# Editing a minibinder against a diguanylate cyclase

The target is a diguanylate cyclase from Enterobacterales, or possibly one domain of it.

Target sequence: MKDNSACSSSALLFLDGDNFKYINDTWGHAAGELVLIEVAKRLAEFAGNRYQTYRLGGDEFAMVLYGVHSEYEVQRICAALSQLFNRPFELHNGQRITISLSIVFALT

Starting binder: SVVIHVNPGNIEKLERRLDRLEKIIRKELEEAEREEAEEGIDHSGEIEFLRDILRLIKIMKEYLKRLRNQ

In silico complex, binder last:
């Protein structure tokens, strides 16, 4: 059983919205806020109790992955995160918005 | 779109994000340490976790510094 942090590889993921300014400009700041709330919600649900998510400011987020064993595993996690945002989110007026995220990571 | 890698064009941006994350983690660490010292609440697991994140940030910053110098 893995029981210490010294034996695990860790990764930091940095995530930011590609089109967040466009969403604000097109739909207004209230819609932009709802989009950010939805982004934060999806990231938190994905992370669960296993990973830790941090909001760095604006549309920028970070996620700490610990207990990862390879770059391939991190790439699979990033792909799964990206797929969460392929699902549009619906504004209160019925408008459907998709936000795309750019994810970069660094691995020890 | 998904970008999975560190490249020379993003080193400074990633360093700034690491600095912002470090500031958040240090603030959380200071609060956890204060609560343990002043209120007797056991935060030892959280403190260890936060210190591990700081070590990871330090390692990544050192790696990025070497990449910039290439």
């Amino acid at each position: 059983m893995k029981d210490n942090s010294a034996c695990s590889s860790s990764a930091l993921l940095f995530l930011d919205g590609d089109n967040f300014k466009y969403i604000n400009d097109t739909w207004g700041h209230a819609a932009g806020e709802l989009v950010l709330i939805e982004v934060a919600k999806r990231l938190a649900e994905f992370a669960g109790n296993r990973y830790q998510t941090y909001r760095l400011g604006g549309d920028e987020f970070a996620m700490v992955l610990y207990g990862v064993h390879s770059e391939y595993e991190v790439q699979r996690i990033c792909a799964a995160l990206s797929q969460l945002f392929n699902r549009p989110f619906e504004l209160h007026n019925g408008q459907r918005i998709t936000i795309s995220l750019s994810i970069v990571f660094a691995l020890t | 779109s998904v970008v999975i890698h560190v490249n020379p064009g993003n080193i400074e941006k990633l360093e700034r994000r690491l600095d912002r994350l470090e500031k958040i983690i240090r603030k959380e660490l200071e609060e956890a340490e204060r609560e343990e010292a002043e209120e007797g609440i056991d935060h030892s697991g959280e403190i260890e976790f936060l210190r591990d994140i700081l070590r990871l940030i330090k390692i990544m910053k050192e790696y990025l510094k070497r990449l910039r110098n290439q």

Every structure and every effect of an edit described here is a computational prediction, not a measurement.

## Round 1

In which direction does L14→V + I53→F push predicted binding?

Result: Downward. The starting binder remains the working design.

Binder L14, in helix 1, rests against target F14, and binder I53, in helix 2, meets target V64. The variant cannot be placed reliably on the target, so its contacts offer no explanation.

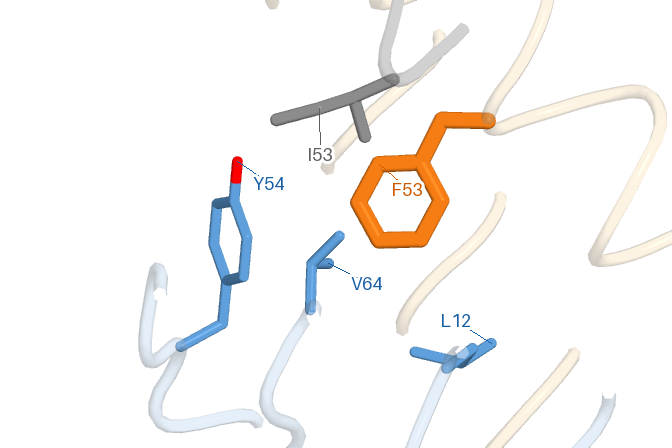
Binder I53→F near target L12, Y54 and V64, with the old side chain gray, the new one orange and target residues blue. These views use one predicted model apiece and draw its polar contacts as dashes; some don't hold up in repeat predictions, and the text doesn't count them.

## Round 2

Claim: V2→P + H5→N gives a better predicted binder than the working design. Agree or disagree?

Result: Agree. Both edits are kept.

In the binder's N-terminal loop, H5 only grazes target V104 and F105. N5 settles against both and hydrogen-bonds to the F105 backbone through its own backbone and side chain. Binder P2 brushes target L107 and T108, whereas V2 has no lasting contact. The hydrogen bonds are a plausible source of the gain, though neither edit is tested alone.

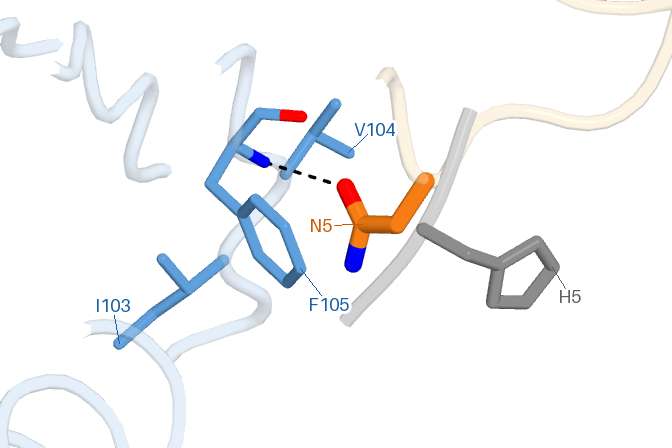
Binder H5→N beside target I103, V104 and F105.

## Round 3

Does N5→R + I25→V retain, exceed or fall short of the working design's predicted binding?

Result: It falls short, and both edits are dropped.

Binder R5 keeps the backbone pairing with target F105 and adds a salt bridge to target E71, but gives up the side-chain hydrogen bond and the contact with target V104. In helix 1, binder V25 touches target Y54 as I25 does. The salt bridge may not repay those losses, or valine may fit less snugly.

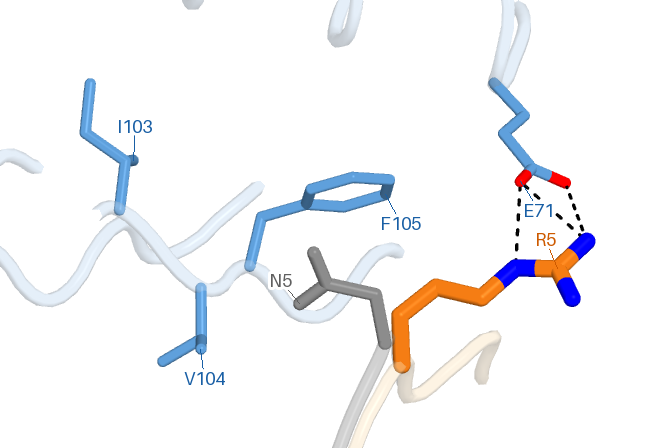
Binder N5→R with target E71, I103, V104 and F105.

## Round 4

Suppose I4→M + R20→K is swapped in. Is that an upgrade for modelled binding?

Result: Yes, an upgrade. Both edits join the working design.

Binder loop residue 4 still lies against target A106. In helix 1, binder K20 preserves arginine's contact with target L56 and its salt bridge to target E60. These unchanged partners do not explain the gain, but binder N5 adds a hydrogen bond to the backbone of target I103, suggesting a better seated loop.

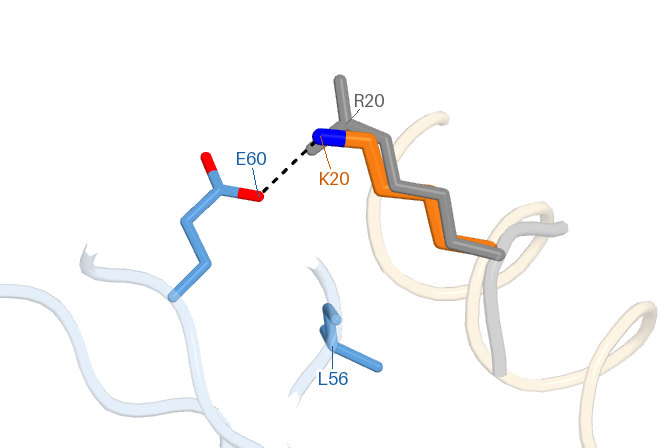
Binder R20→K beside target L56 and E60.

## Round 5

Which way does I24→W + F49→W move predicted binding?

Result: Downward. The working design stands.

In helix 1, binder W24 keeps isoleucine's contact with target Y54, loses target L56 and hydrogen-bonds to the backbone of target R55. In helix 2, binder position 49 extends its reach from target Q52 to V64 and Y66 as well. Binder V3 and E28 also gain contacts, with target L107 and Y54 respectively. The added contacts do not account for the decline, but the bulky rings may fit awkwardly.

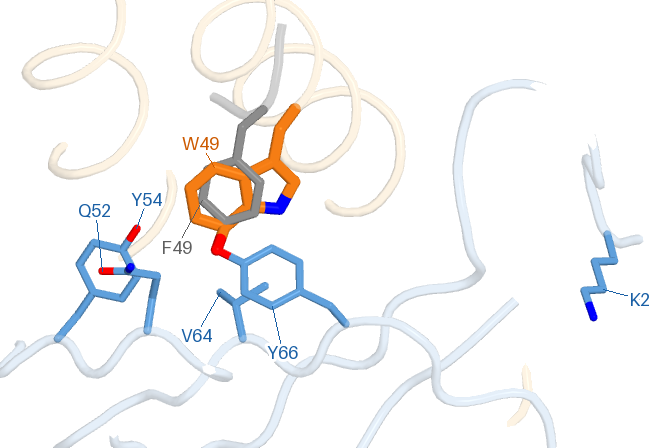
Binder F49→W among target Q52, Y54, V64 and Y66.

## Round 6

Claim: L21→Y + I24→V is predicted to improve on the working design. Agree or disagree?

Result: Disagree; predicted binding is far worse. Neither edit is kept.

Binder L21, in helix 1, nestles among target L12, F14, Y54, L56 and A62. Tyrosine loses L12, Y54 and A62 and hydrogen-bonds to target E60, while binder V24 only skims target Y54 and L56. The binder repositions, and its L14 and R17 leave target F14. This hydrophobic patch probably suits leucine better than a large ring with a polar tip, although shortening residue 24 may also contribute.

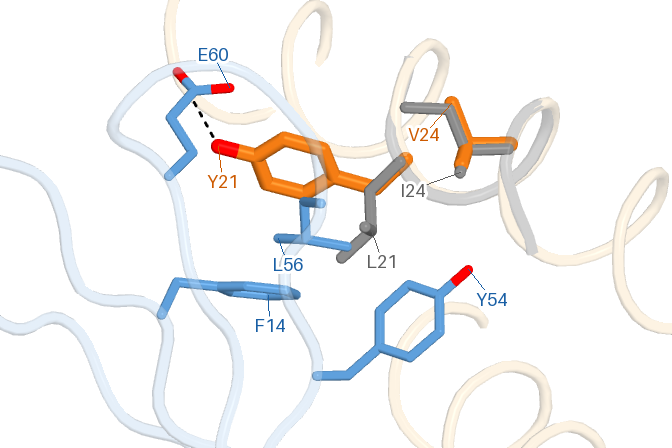
Binder L21→Y + I24→V with target F14, Y54, L56 and E60, the old binder overlaid on the new pose.

## Round 7

Does L56→I retain, exceed or fall short of the working design's computed binding?

Result: It roughly retains it. Leucine stays.

Binder L56, in helix 2, contacts target S10, L12 and T108. Isoleucine, equally large but branched nearer the backbone, keeps S10 and L12. Losing T108 appears to cost little here.

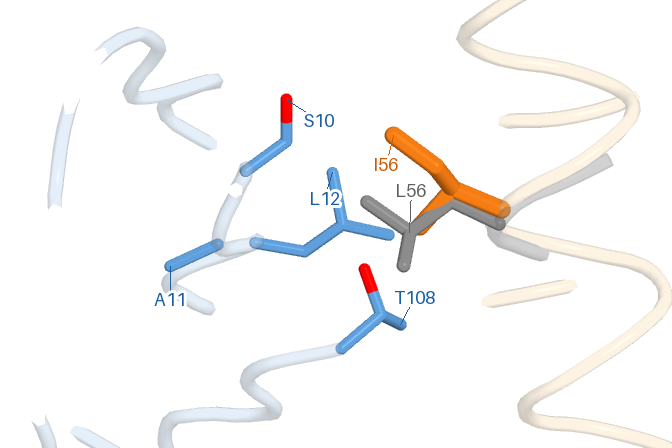
Binder L56→I near target S10, A11, L12 and T108.

## Round 8

Suppose the binder takes V3→I + E48→D. Would predicted binding benefit?

Result: No, it is more of a wash. Neither edit carries forward.

With either side chain, binder loop residue 3 touches target E71 and pairs backbone to backbone with target L107, a bond that needs no particular side-chain group. Binder residue 48, in helix 2, has no consistent target partner before or after.

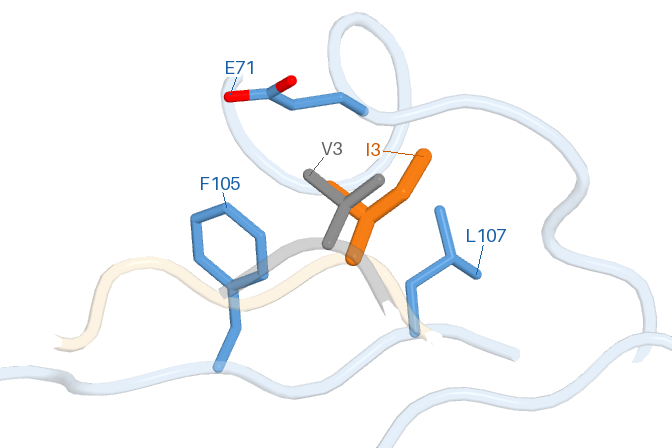
Binder V3→I with target E71, F105 and L107.

## Round 9

In which direction does L18→F + M60→I push modelled binding?

Result: Nowhere much. The working design is unchanged.

In helix 1, binder F18 keeps leucine's contact with target F14 and adds target L12. In helix 2, binder I60 keeps methionine's contact with target A106 but trades target L12 for T108. These hydrophobic swaps may each be neutral, or they may cancel.

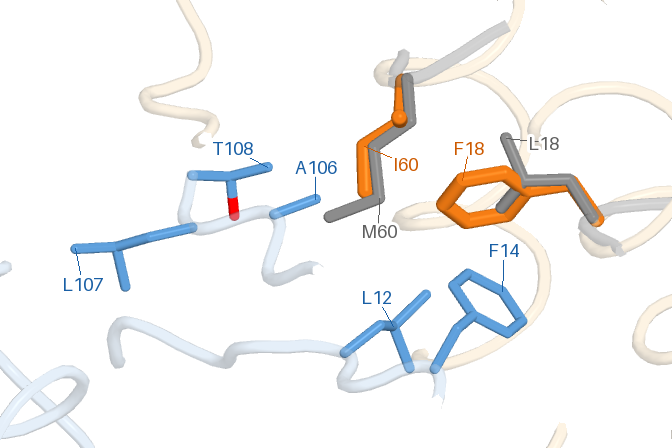
Binder L18→F + M60→I among target L12, F14, A106 and T108.

## Round 10

Claim: L14→M strengthens predicted binding. Agree or disagree?

Result: Disagree; it is about equal. The edit is set aside.

Binder M14 covers target F14 and V104 as leucine does, so either hydrophobic chain seems adequate. Nearby, binder R17 loses its packing against target D16 and L56 and its salt bridge to target E60, with no evident net penalty.

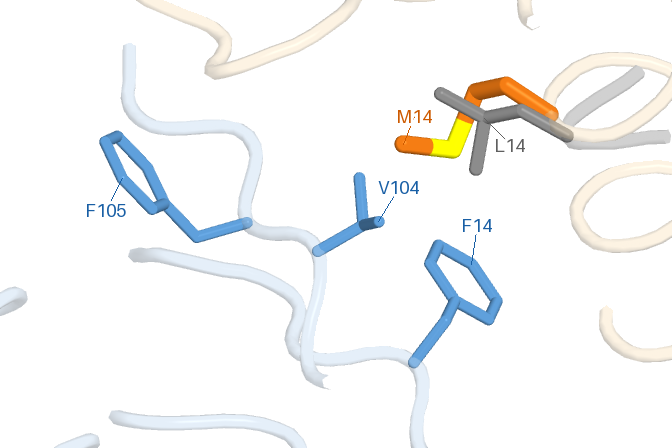
Binder L14→M beside target F14, V104 and F105.

## Round 11

Does R17→K + I53→M match, exceed or fall short of the working design's expected binding?

Result: It falls short. Both edits are discarded.

In helix 1, binder K17 keeps the salt bridges to target D16 and E60 and the contacts with target F14 and L56, but lacks arginine's packing against D16. Binder M53 meets target V64 as isoleucine does. Since the D16 packing also disappears in round 10 without a net cost, the contacts do not clearly explain this result.

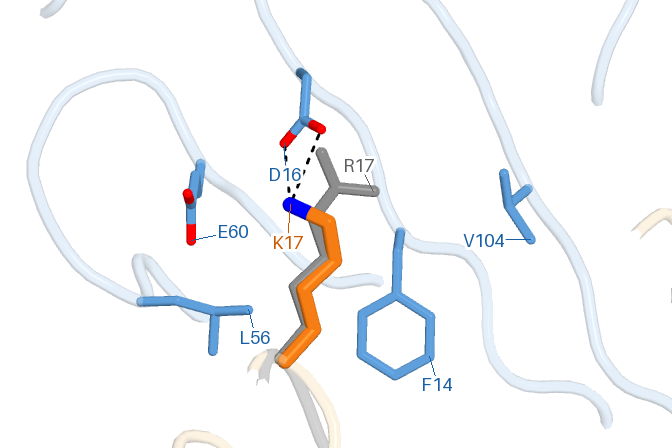
Binder R17→K with target F14, D16, L56 and E60.

## Round 12

Suppose P2→W + N5→K goes in. Is that an upgrade for predicted binding?

Result: No, a downgrade. P2 and N5 remain.

Binder residue 2 leaves target L107 and T108 for C78, I103 and F105, and the binder sits differently. Its K5 holds none of asparagine's contacts, its V3 parts from target E71 and L107, and its M4 leaves target A106. The tryptophan's new contacts seem a poor exchange for the loop's backbone pairing, though either edit could cause the rearrangement.

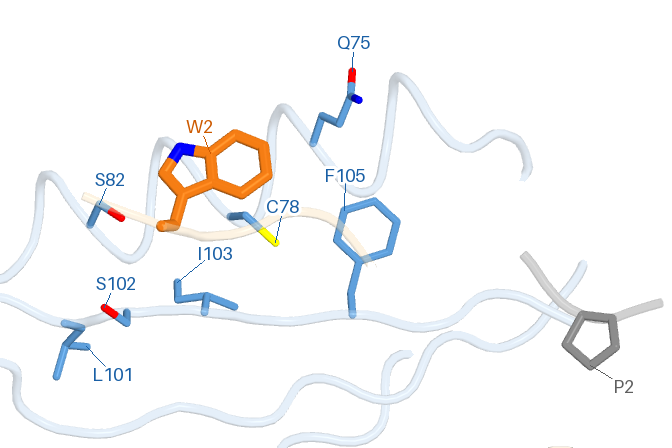
Binder P2→W near target C78, I103 and F105, with the old binder superimposed on the new pose.

## Round 13

Which way does M60→F push computed binding?

Result: Upward. F60 enters the working design.

Binder M60 touches target L12 and A106. Phenylalanine keeps both and extends to target L107 and T108, while binder L56 loses its hold on target L12 and T108. As the only edit, F60 earns the credit, probably because its broad, nonpolar ring covers these strands more fully.

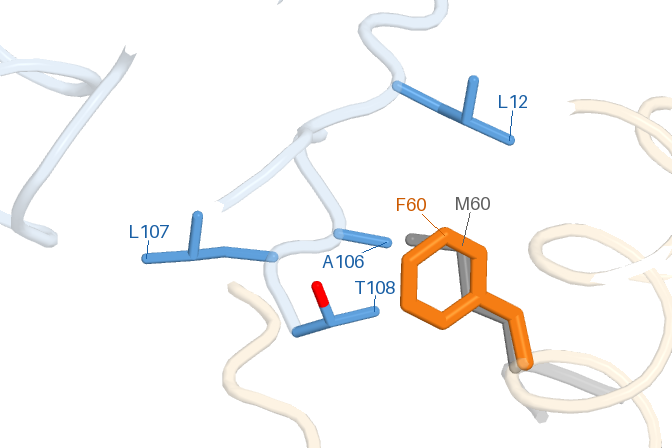
Binder M60→F against target L12, A106, L107 and T108.

## Round 14

Claim: A37→E + L56→M makes a better predicted binder than the working design. Agree or disagree?

Result: Agree. Both edits carry forward.

With F60 in place, binder L56 reaches only target S10. The longer, more flexible methionine also reaches target L12 and T108, which may explain the gain. Binder residue 37, in helix 1, makes no persistent target contact in either form, but an indirect contribution cannot be excluded.

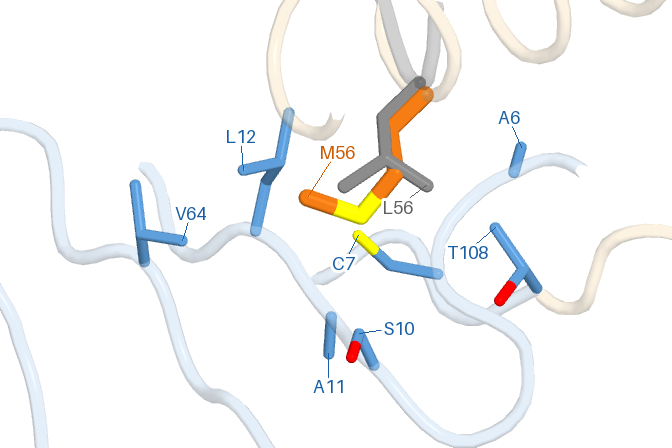
Binder L56→M among target S10, L12, V64 and T108.

## Round 15

Does N5→L + F60→Q retain, exceed or fall short of the working design's modelled binding?

Result: It falls far short. Neither edit is adopted.

Leucine resembles asparagine in size, but its side chain cannot hydrogen-bond, and binder L5 disengages from target I103, V104 and F105. Binder Q60 stays against target A106 and T108 and bonds to the backbone of target L107, but loses target L12. Binder L21 also loses L12, and binder V3 no longer pairs with L107. Both the loop pairing and the hydrophobic cover appear to suffer, and their effects cannot be separated.

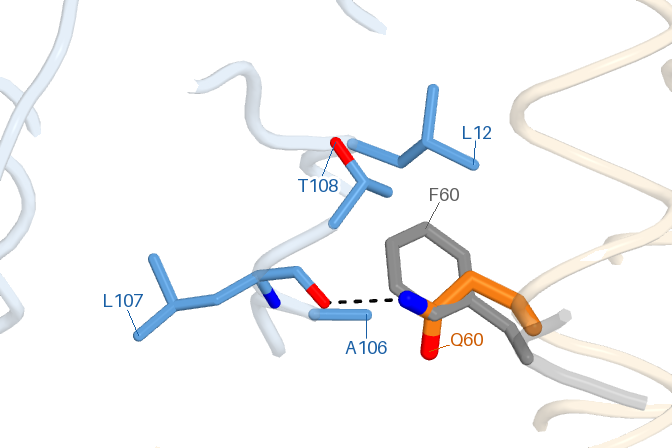
Binder F60→Q beside target L12, A106, L107 and T108.

## Round 16

Suppose V3→Y + F60→Y is swapped in. Would that upgrade predicted binding?

Result: No, it is a downgrade. V3 and F60 stay.

Both tyrosines keep the earlier contacts. Binder Y3 adds target F105, and binder Y60 hydrogen-bonds to the backbone of target A106. Elsewhere, binder D52 engages target A6, but binder N5, L21 and M56 lose their links to target I103, F14 and L12 respectively. Accommodating the tyrosines may unsettle the surrounding interface.

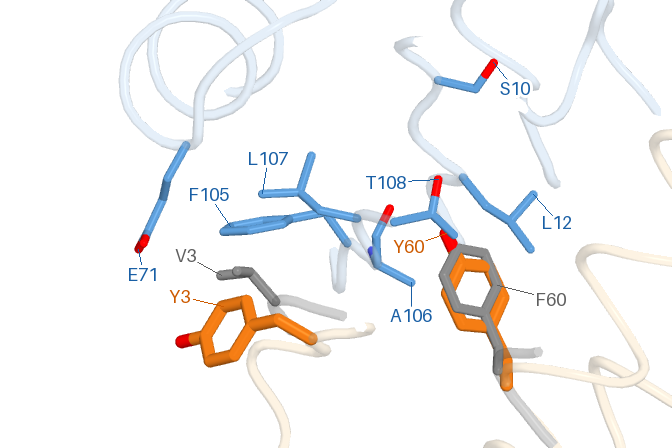
Binder V3→Y + F60→Y with target L12, E71, F105, A106 and L107.

## What this target wants from a binder

The best design is that of round 14, carrying V2→P + I4→M + H5→N + R20→K + A37→E + L56→M + M60→F. It is predicted to bind far better than the start, and its interface is modelled with confidence.

Final binder: SPVMNVNPGNIEKLERRLDKLEKIIRKELEEAEREEEEEGIDHSGEIEFLRDILRMIKIFKEYLKRLRNQ

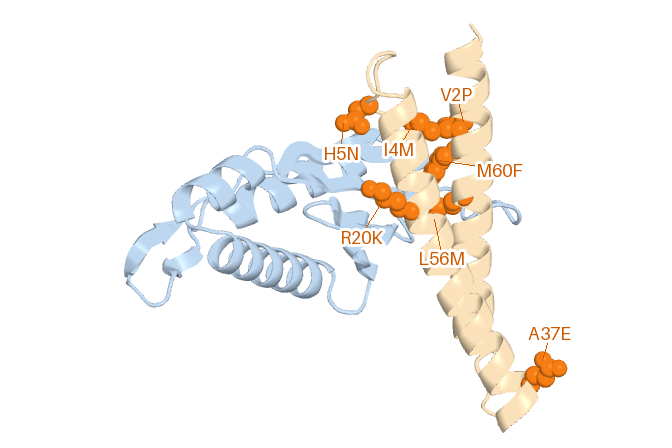
The final complex, with the target pale blue, the binder pale orange and side chains that differ from the start as orange spheres.

The predictions favor an N-terminal loop that pairs with the target strand running from I103 to T108. At binder position 5 they favor asparagine, whose amide can bond to the target backbone. Every variant that replaces it fares worse, though always alongside another edit. Valine or isoleucine serves at binder position 3, with M4 resting on target A106.

Along helix 1, they favor hydrophobic side chains at binder positions 14, 18, 21, 24 and 25, covering target L12, F14, Y54 and L56, with binder L21 at the center. Beside these, the positive charges of binder R17 and K20 complement the acidic patch of target D16 and E60.

On helix 2, the clearest preference is phenylalanine at binder position 60, over target L12 and A106 through T108. Flexible M56 appears to fit alongside it, while binder F49 and I53 cover target V64.

The predictions discourage tyrosine at binder position 21, polar groups at 60, valine or tryptophan at 24, and large aromatics at 2 or 3, although each warning comes from paired edits. An added hydrogen bond or salt bridge is not enough to improve predicted binding when the loop pairing or hydrophobic fit is disturbed.